# Sequence changes in a minibinder against RelE2

The target was the bacterial toxin RelE2.

Target sequence: MPIVWLPAAVQDIIHIRTYISDNDPVSARNVAQRIDQSVSNLAKMPNMGRPGRLLGTRELVVSGTPYLAVYRVQNSRVEILRVLHGRQPFPDNDTI

Starting binder sequence: SVLDEIVDALYEIFKENDKSKYADIILIIENENGSALLDIIPIKNGKASKEFLKKEIKKPLKKYKGKIIEVFVQFGRRVYKLKFKQ

Modelled complex:
Amino acid sequence: MPIVWLPAAVQDIIHIRTYISDNDPVSARNVAQRIDQSVSNLAKMPNMGRPGRLLGTRELVVSGTPYLAVYRVQNSRVEILRVLHGRQPFPDNDTI
Amino acid sequence: SVLDEIVDALYEIFKENDKSKYADIILIIENENGSALLDIIPIKNGKASKEFLKKEIKKPLKKYKGKIIEVFVQFGRRVYKLKFKQ
């Protein structure tokens, strides 16, 4: 299934790297590579993310980072909409 | 060629940022299946030859069997968006 990085998601990647790289350029690179690699798995497993907070979207938690990719499966494509900082879990973890 | 145009533009940007230790080339590559794929090429030294840049950019082009549709270069907070003929 094709993956399409939409402009807002590309800008999110650039912004994340800018935010991190002021203090730790190596970590900025590692985070972006983890996000890209995790998203690439959606080509074969488009349903591996959880149902998203926004209707019609899914969320892929990027392992080893505080980020998640917001995406949708539409028109036989996986569209990467945003890459966002995840919320801190409450003790009961009520995020879905 | 489009690749040579991109490499030439990258080289000029790297020359303007020759004191930076780290740079990232961010590519959007369209493949035969209609994917628009993100690839990020880390460059450890902001100084890079045209030959080196061309070699590094060819890797994701070969991997995805596609064409470059957007290019960004990032040196910390400084971000360039390349313009090139497609």

All structures and outcomes below were computed, and none came from a measurement.

Trial 1. Once I28M and K44Q were in the binder, predicted affinity was lower. I28, on the first strand, had rested against target V10, while loop residue K44 had only grazed target R29. The variant could not be placed reliably on the target, leaving the cause unclear. The starting design stayed as the template.

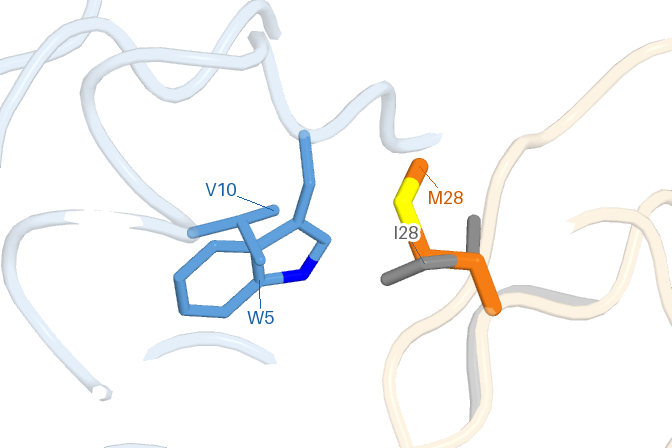
I28M near target W5 and V10, with the old side chain gray, the new one orange and target residues blue. Dashes in these pictures mark polar contacts in a single prediction; the text follows the consensus of the predictions, so the two can differ.

Trial 2. The model indicated that Y22N weakened the interface. The ring of Y22 had lain against target P25 and R29. No dependable pose emerged, but the smaller, more polar asparagine probably could not replace that broad surface. Y22 was kept.

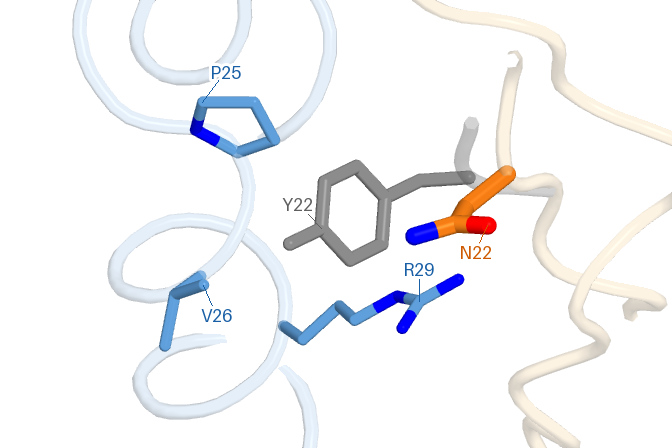
Y22N laid onto the earlier pose, with target P25, V26 and R29.

Trial 3. Applied to the template, A36L with L38N was predicted to disfavor binding strongly. On the second strand, A36 had paired its backbone with target I3 and W5 and touched target V4, while L38 had packed against target W5 and I13. Crowding the paired strands or losing hydrophobic contact might explain the result, but the new pose was uncertain. Both changes were dropped.

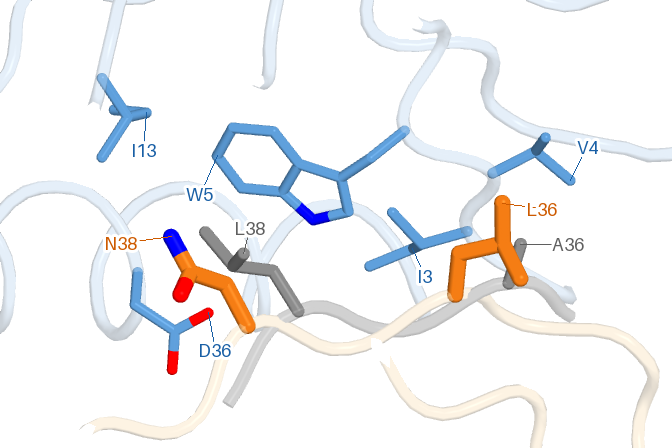
A36L and L38N with target I3, V4, W5, I13 and D36.

Trial 4. With F72V and R77Y in the sequence, computed affinity fell. F72 had covered V10 and I14 on a target helix, and R77 had touched target T18 and formed a salt bridge with target D22. Valine offered less surface and tyrosine no positive charge, but without a reliable pose neither explanation could be checked. The template stood.

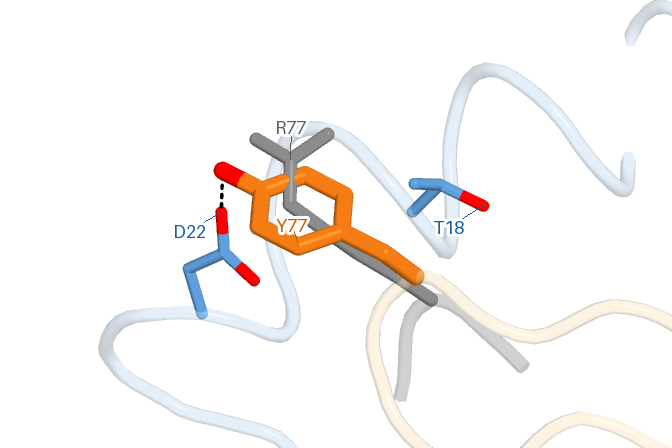
R77Y beside target T18 and D22.

Trial 5. In the model, D24N with A36I greatly weakened the interface. D24 had formed salt bridges with target R17 and R29, which a neutral amide could not retain. Isoleucine added a branched side chain where A36 had met the target strand. No trustworthy pose was found to separate these effects, and both changes were discarded.

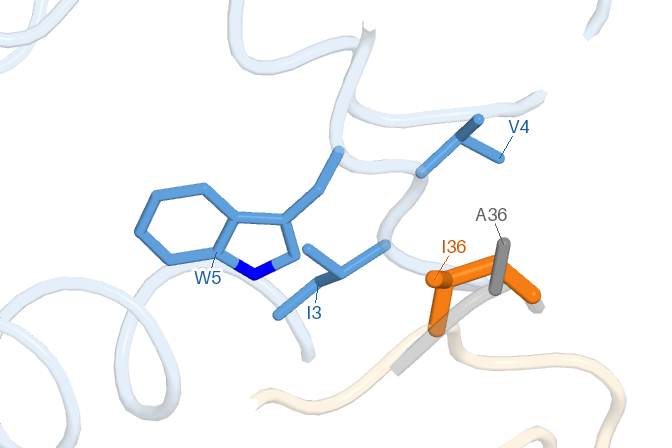
A36I beside target I3, V4 and W5.

Trial 6. Made on the template, L37R favored predicted binding. Leucine had only brushed target I3 and W5, whereas arginine formed a salt bridge with target D36 and lay against target S40, probably a better match for this polar stretch of helix. The pose shifted, adding a hydrogen bond from the L38 backbone to target D36. Y22 lost its packing and D24 its salt bridge with target R29, and I28 left target V10. This variant became the template.

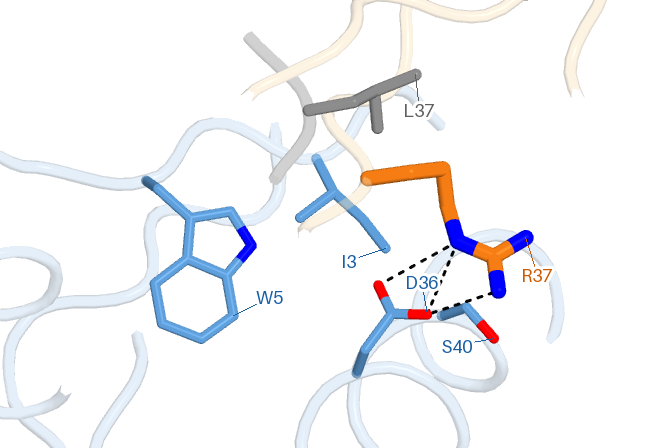
L37R with target I3, W5, D36 and S40.

Trial 7. Once A36Q was in place, predicted affinity was higher. Glutamine kept alanine's backbone pairing with target I3, packed against target V4 and hydrogen-bonded to the backbone of target W5. Its side chain plausibly gave a second attachment to the strand edge. I28 regained target V10 and S35 regained target P2. The change was carried forward.

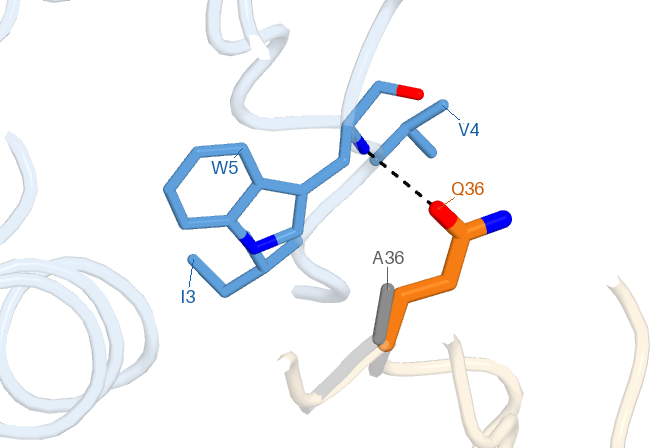
A36Q beside target I3, V4 and W5.

Trial 8. The model said Q36W with V79S weakened the interface. Tryptophan kept the backbone pairing and touched target V4 and W5, but lost glutamine's hydrogen bond to the latter. Serine scarcely reached target I14, which V79 had packed against, and L38 lost its contact with target W5. Either change could have been responsible, and neither was kept.

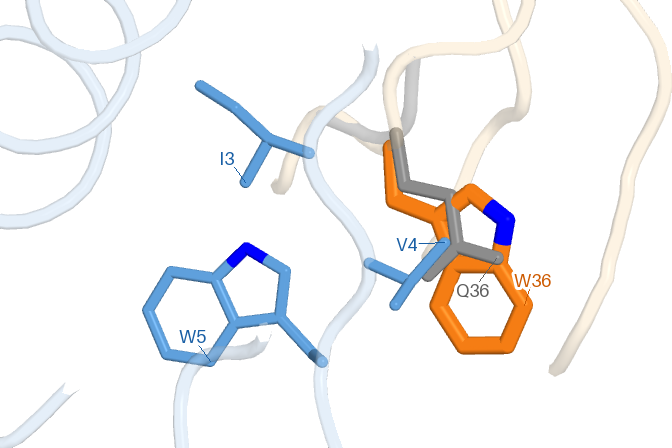
Q36W beside target I3, V4 and W5.

Trial 9. Applied together, I40V and P42N favored binding in the prediction. Valine retained isoleucine's contact with target A32 and added target R17. Proline had packed against target R29, whereas asparagine only skimmed target R17 and R29. These modest differences did not clearly explain the gain or assign it to one change. Both entered the template.

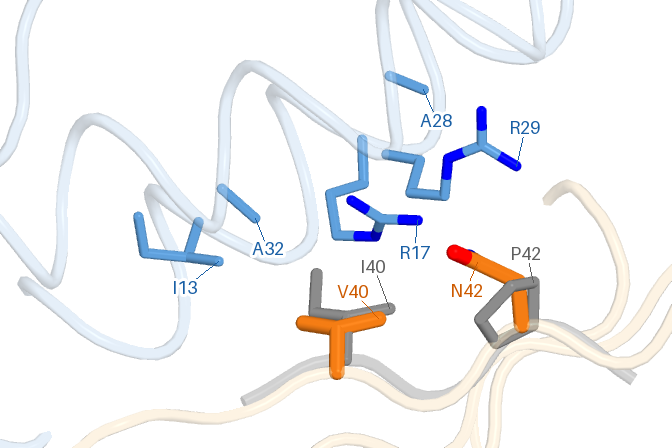
I40V and P42N with target I13, R17, A28, R29 and A32.

Trial 10. With I28Y and Q74Y present, expected affinity was far lower. Q74 had hydrogen-bonded to target T18 and the backbone of target I14; tyrosine replaced those bonds with packing against target I14 and R17. Y28 touched target W5 as well as V10, but the pose moved and L38 lost target I13. The rings may have cost more in fit and hydrogen bonding than they added in surface. Both were dropped.

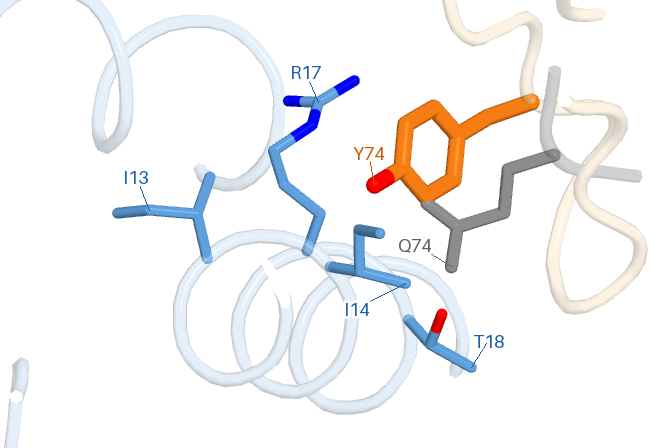
Q74Y with target I13, I14, R17 and T18.

Trial 11. According to the model, Q36N sharply weakened the interface. Asparagine kept glutamine's hydrogen bonds to the target strand and added packing against target W5, but Q74 lost its bond to the backbone of target I14. A side chain shorter by one methylene may have strained the fit, although the contacts did not explain so large a drop. Q36 stayed.

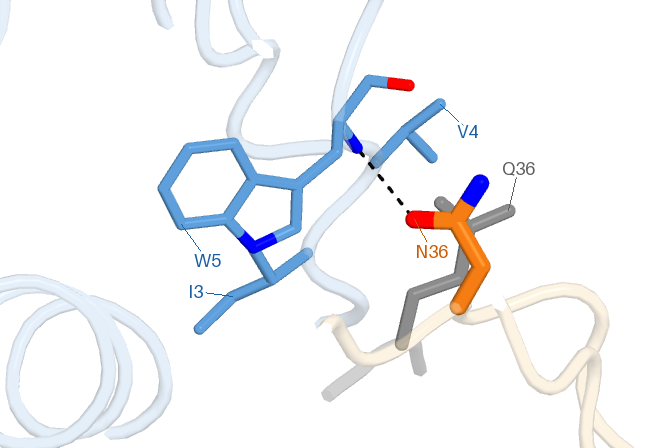
Q36N beside target I3, V4 and W5.

Trial 12. Introduced into the template, S35D with N42P disfavored predicted binding. Like serine, aspartate touched target P2 and hydrogen-bonded to the backbone of target I3, while proline recovered its packing against target R29. The contacts thus gave no reason for the decline, though partly burying a new charge might have been costly. Neither change was adopted.

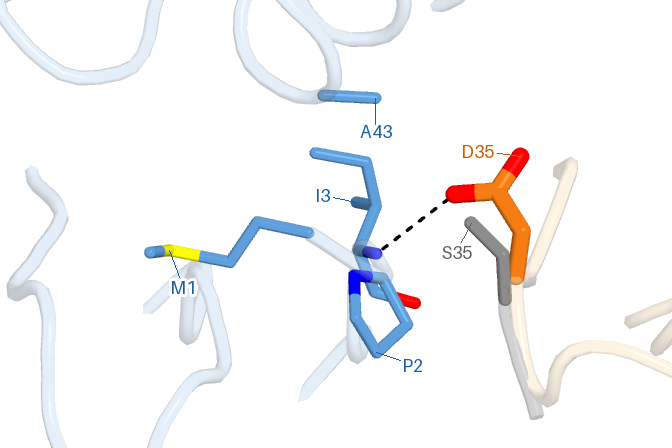
S35D with target M1, P2, I3 and A43.

Trial 13. Once G46K was in the sequence, computed affinity was about the same. Neither glycine nor lysine made a lasting contact with the target from this loop, so the added charge presumably stayed in solvent. The template kept G46.

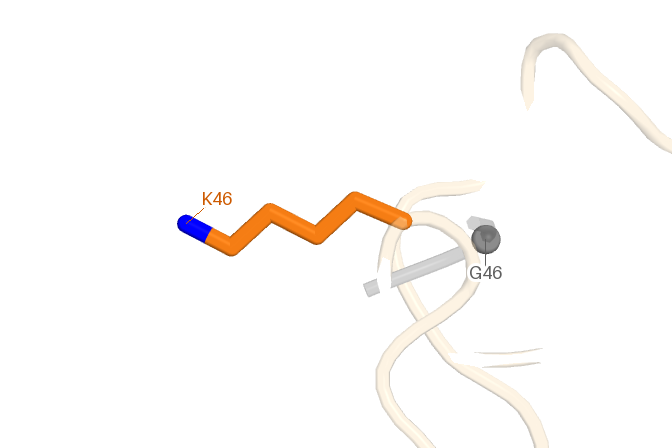
G46K with the old binder laid onto the new pose and no target residue near enough to draw.

Trial 14. The model suggested that I28K left the interface about as strong. Isoleucine's packing against target V10 gave way to a hydrogen bond from lysine to the backbone of target W5. Meanwhile L38 picked up target V10 and R37 packed against target D36, possibly compensating. I28 was retained.

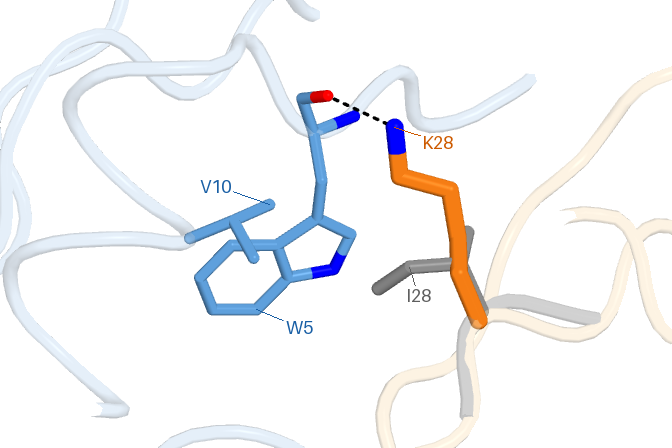
I28K near target W5 and V10.

Trial 15. Applied to the template, F72M was roughly neutral for predicted binding. Methionine covered target V10 and I14 as phenylalanine had, and I28 gained contact with target W5. A flexible hydrophobic chain apparently served this patch as well as a ring. The template was unchanged.

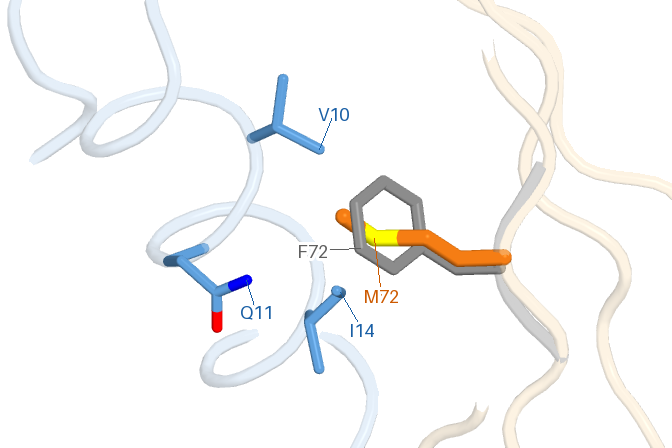
F72M with target V10, Q11 and I14.

Trial 16. With Q36W and N42Y in place, modelled affinity was much lower. Backbone pairing at position 36 moved from target I3 to W5, and the tryptophan lay against target P7 and V10. Y42 exchanged asparagine's faint contacts for packing against target Q33 and a hydrogen bond to target D36. In the shifted pose, S35 lost target P2 and I3, and R37 lost its salt bridge. Those losses probably outweighed the new contacts, and the pair was discarded.

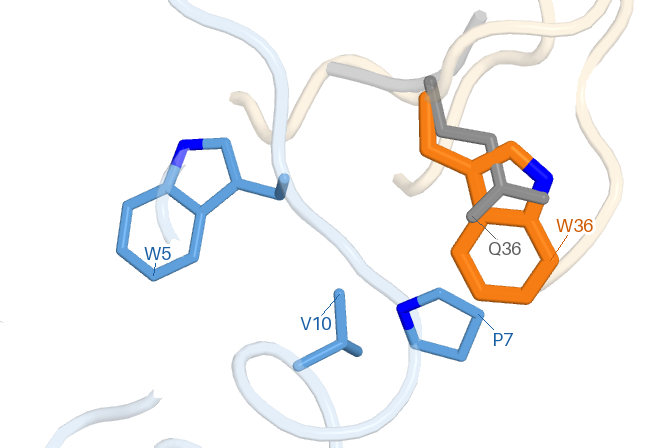
Q36W with target W5, P7 and V10, the old binder laid onto the new pose.

Trial 17. In the model, G34K left the strength of the interface essentially intact. Glycine and lysine alike only grazed target P2 and I3, suggesting that this end of the second strand had room for a side chain but little for it to grip. G34 stayed.

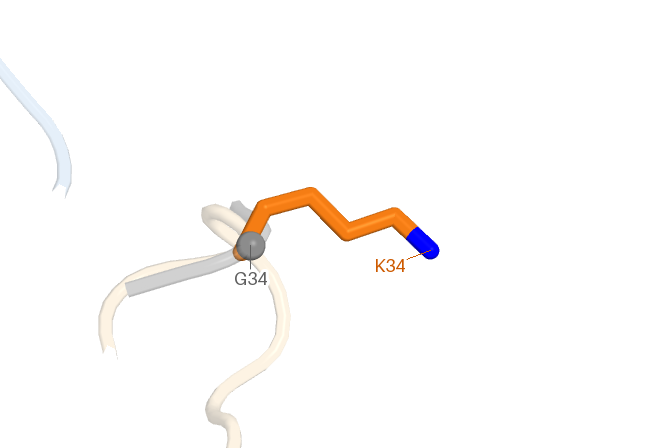
G34K, with no target residue near enough to draw.

Trial 18. Made alone on the template, L38N was predicted to disfavor binding. Asparagine kept the contact with target W5 and the backbone hydrogen bond to target D36, but packed against that aspartate instead of target I13. A polar amide likely suited the hydrophobic site less well. Elsewhere, despite some new contacts, S35 lost target P2 and Q74 lost its bond to target I14. L38 was kept.

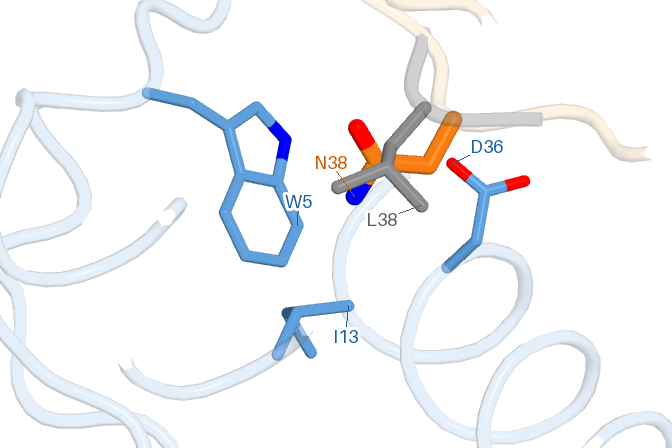
L38N with target W5, I13 and D36.

Trial 19. Once D24G and F72K were in the sequence, predicted affinity was little changed. Glycine gave up the salt bridge to target R17, and lysine only brushed target V10, Q11 and I14, where phenylalanine had packed against the two hydrophobic residues. New hydrogen bonds from N42 to target R17 and the backbone of target P25, plus contact between I28 and target W5, may have offset the losses. The template stood.

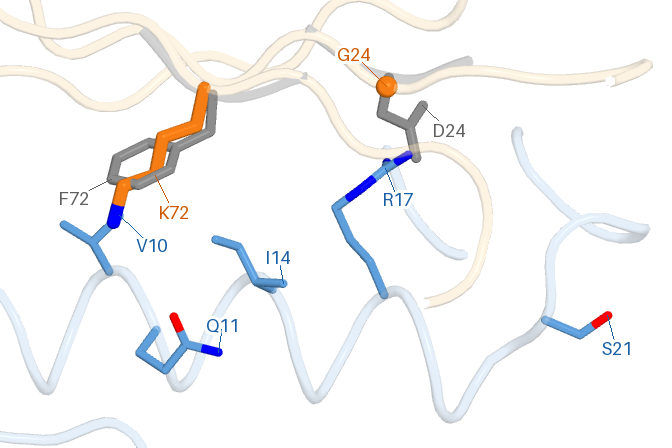
F72K and D24G with target V10, Q11, I14, R17 and S21.

The best design was the template from trial 9, carrying A36Q, L37R, I40V and P42N. It was predicted to bind far better than the start, with a confidently modelled interface.

Final binder sequence: SVLDEIVDALYEIFKENDKSKYADIILIIENENGSQRLDVINIKNGKASKEFLKKEIKKPLKKYKGKIIEVFVQFGRRVYKLKFKQ

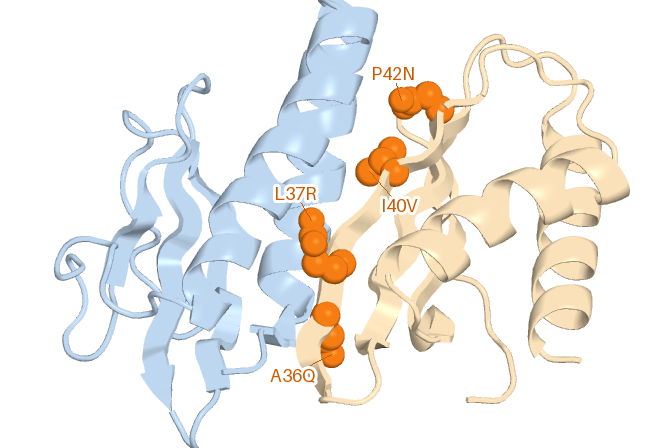
The final complex, with the target pale blue, the binder pale orange and side chains that differ from the start as orange spheres.

The predictions favored a binder whose second strand paired with target I3, with S35 hydrogen-bonding to the same residue. They preferred glutamine at 36 to reach the backbone of target W5, arginine at 37 to meet the charge of target D36, and hydrophobic leucine at 38 against target W5 and I13. V40 and N42 were favored as a pair. Polar Q74 and hydrophobic V79 held the target helix around I14 and T18, though neither was tested alone.

Positions 34 and 46 tolerated lysine, while 28 and 72 accepted some replacements without predicted gain. The predictions argued against asparagine at 36 or 38 and, in the starting pose, at 22. They also disfavored every variant with a bulky hydrophobic residue at 36, as well as those with tyrosine at 74 or serine at 79, although each of these came with a second change.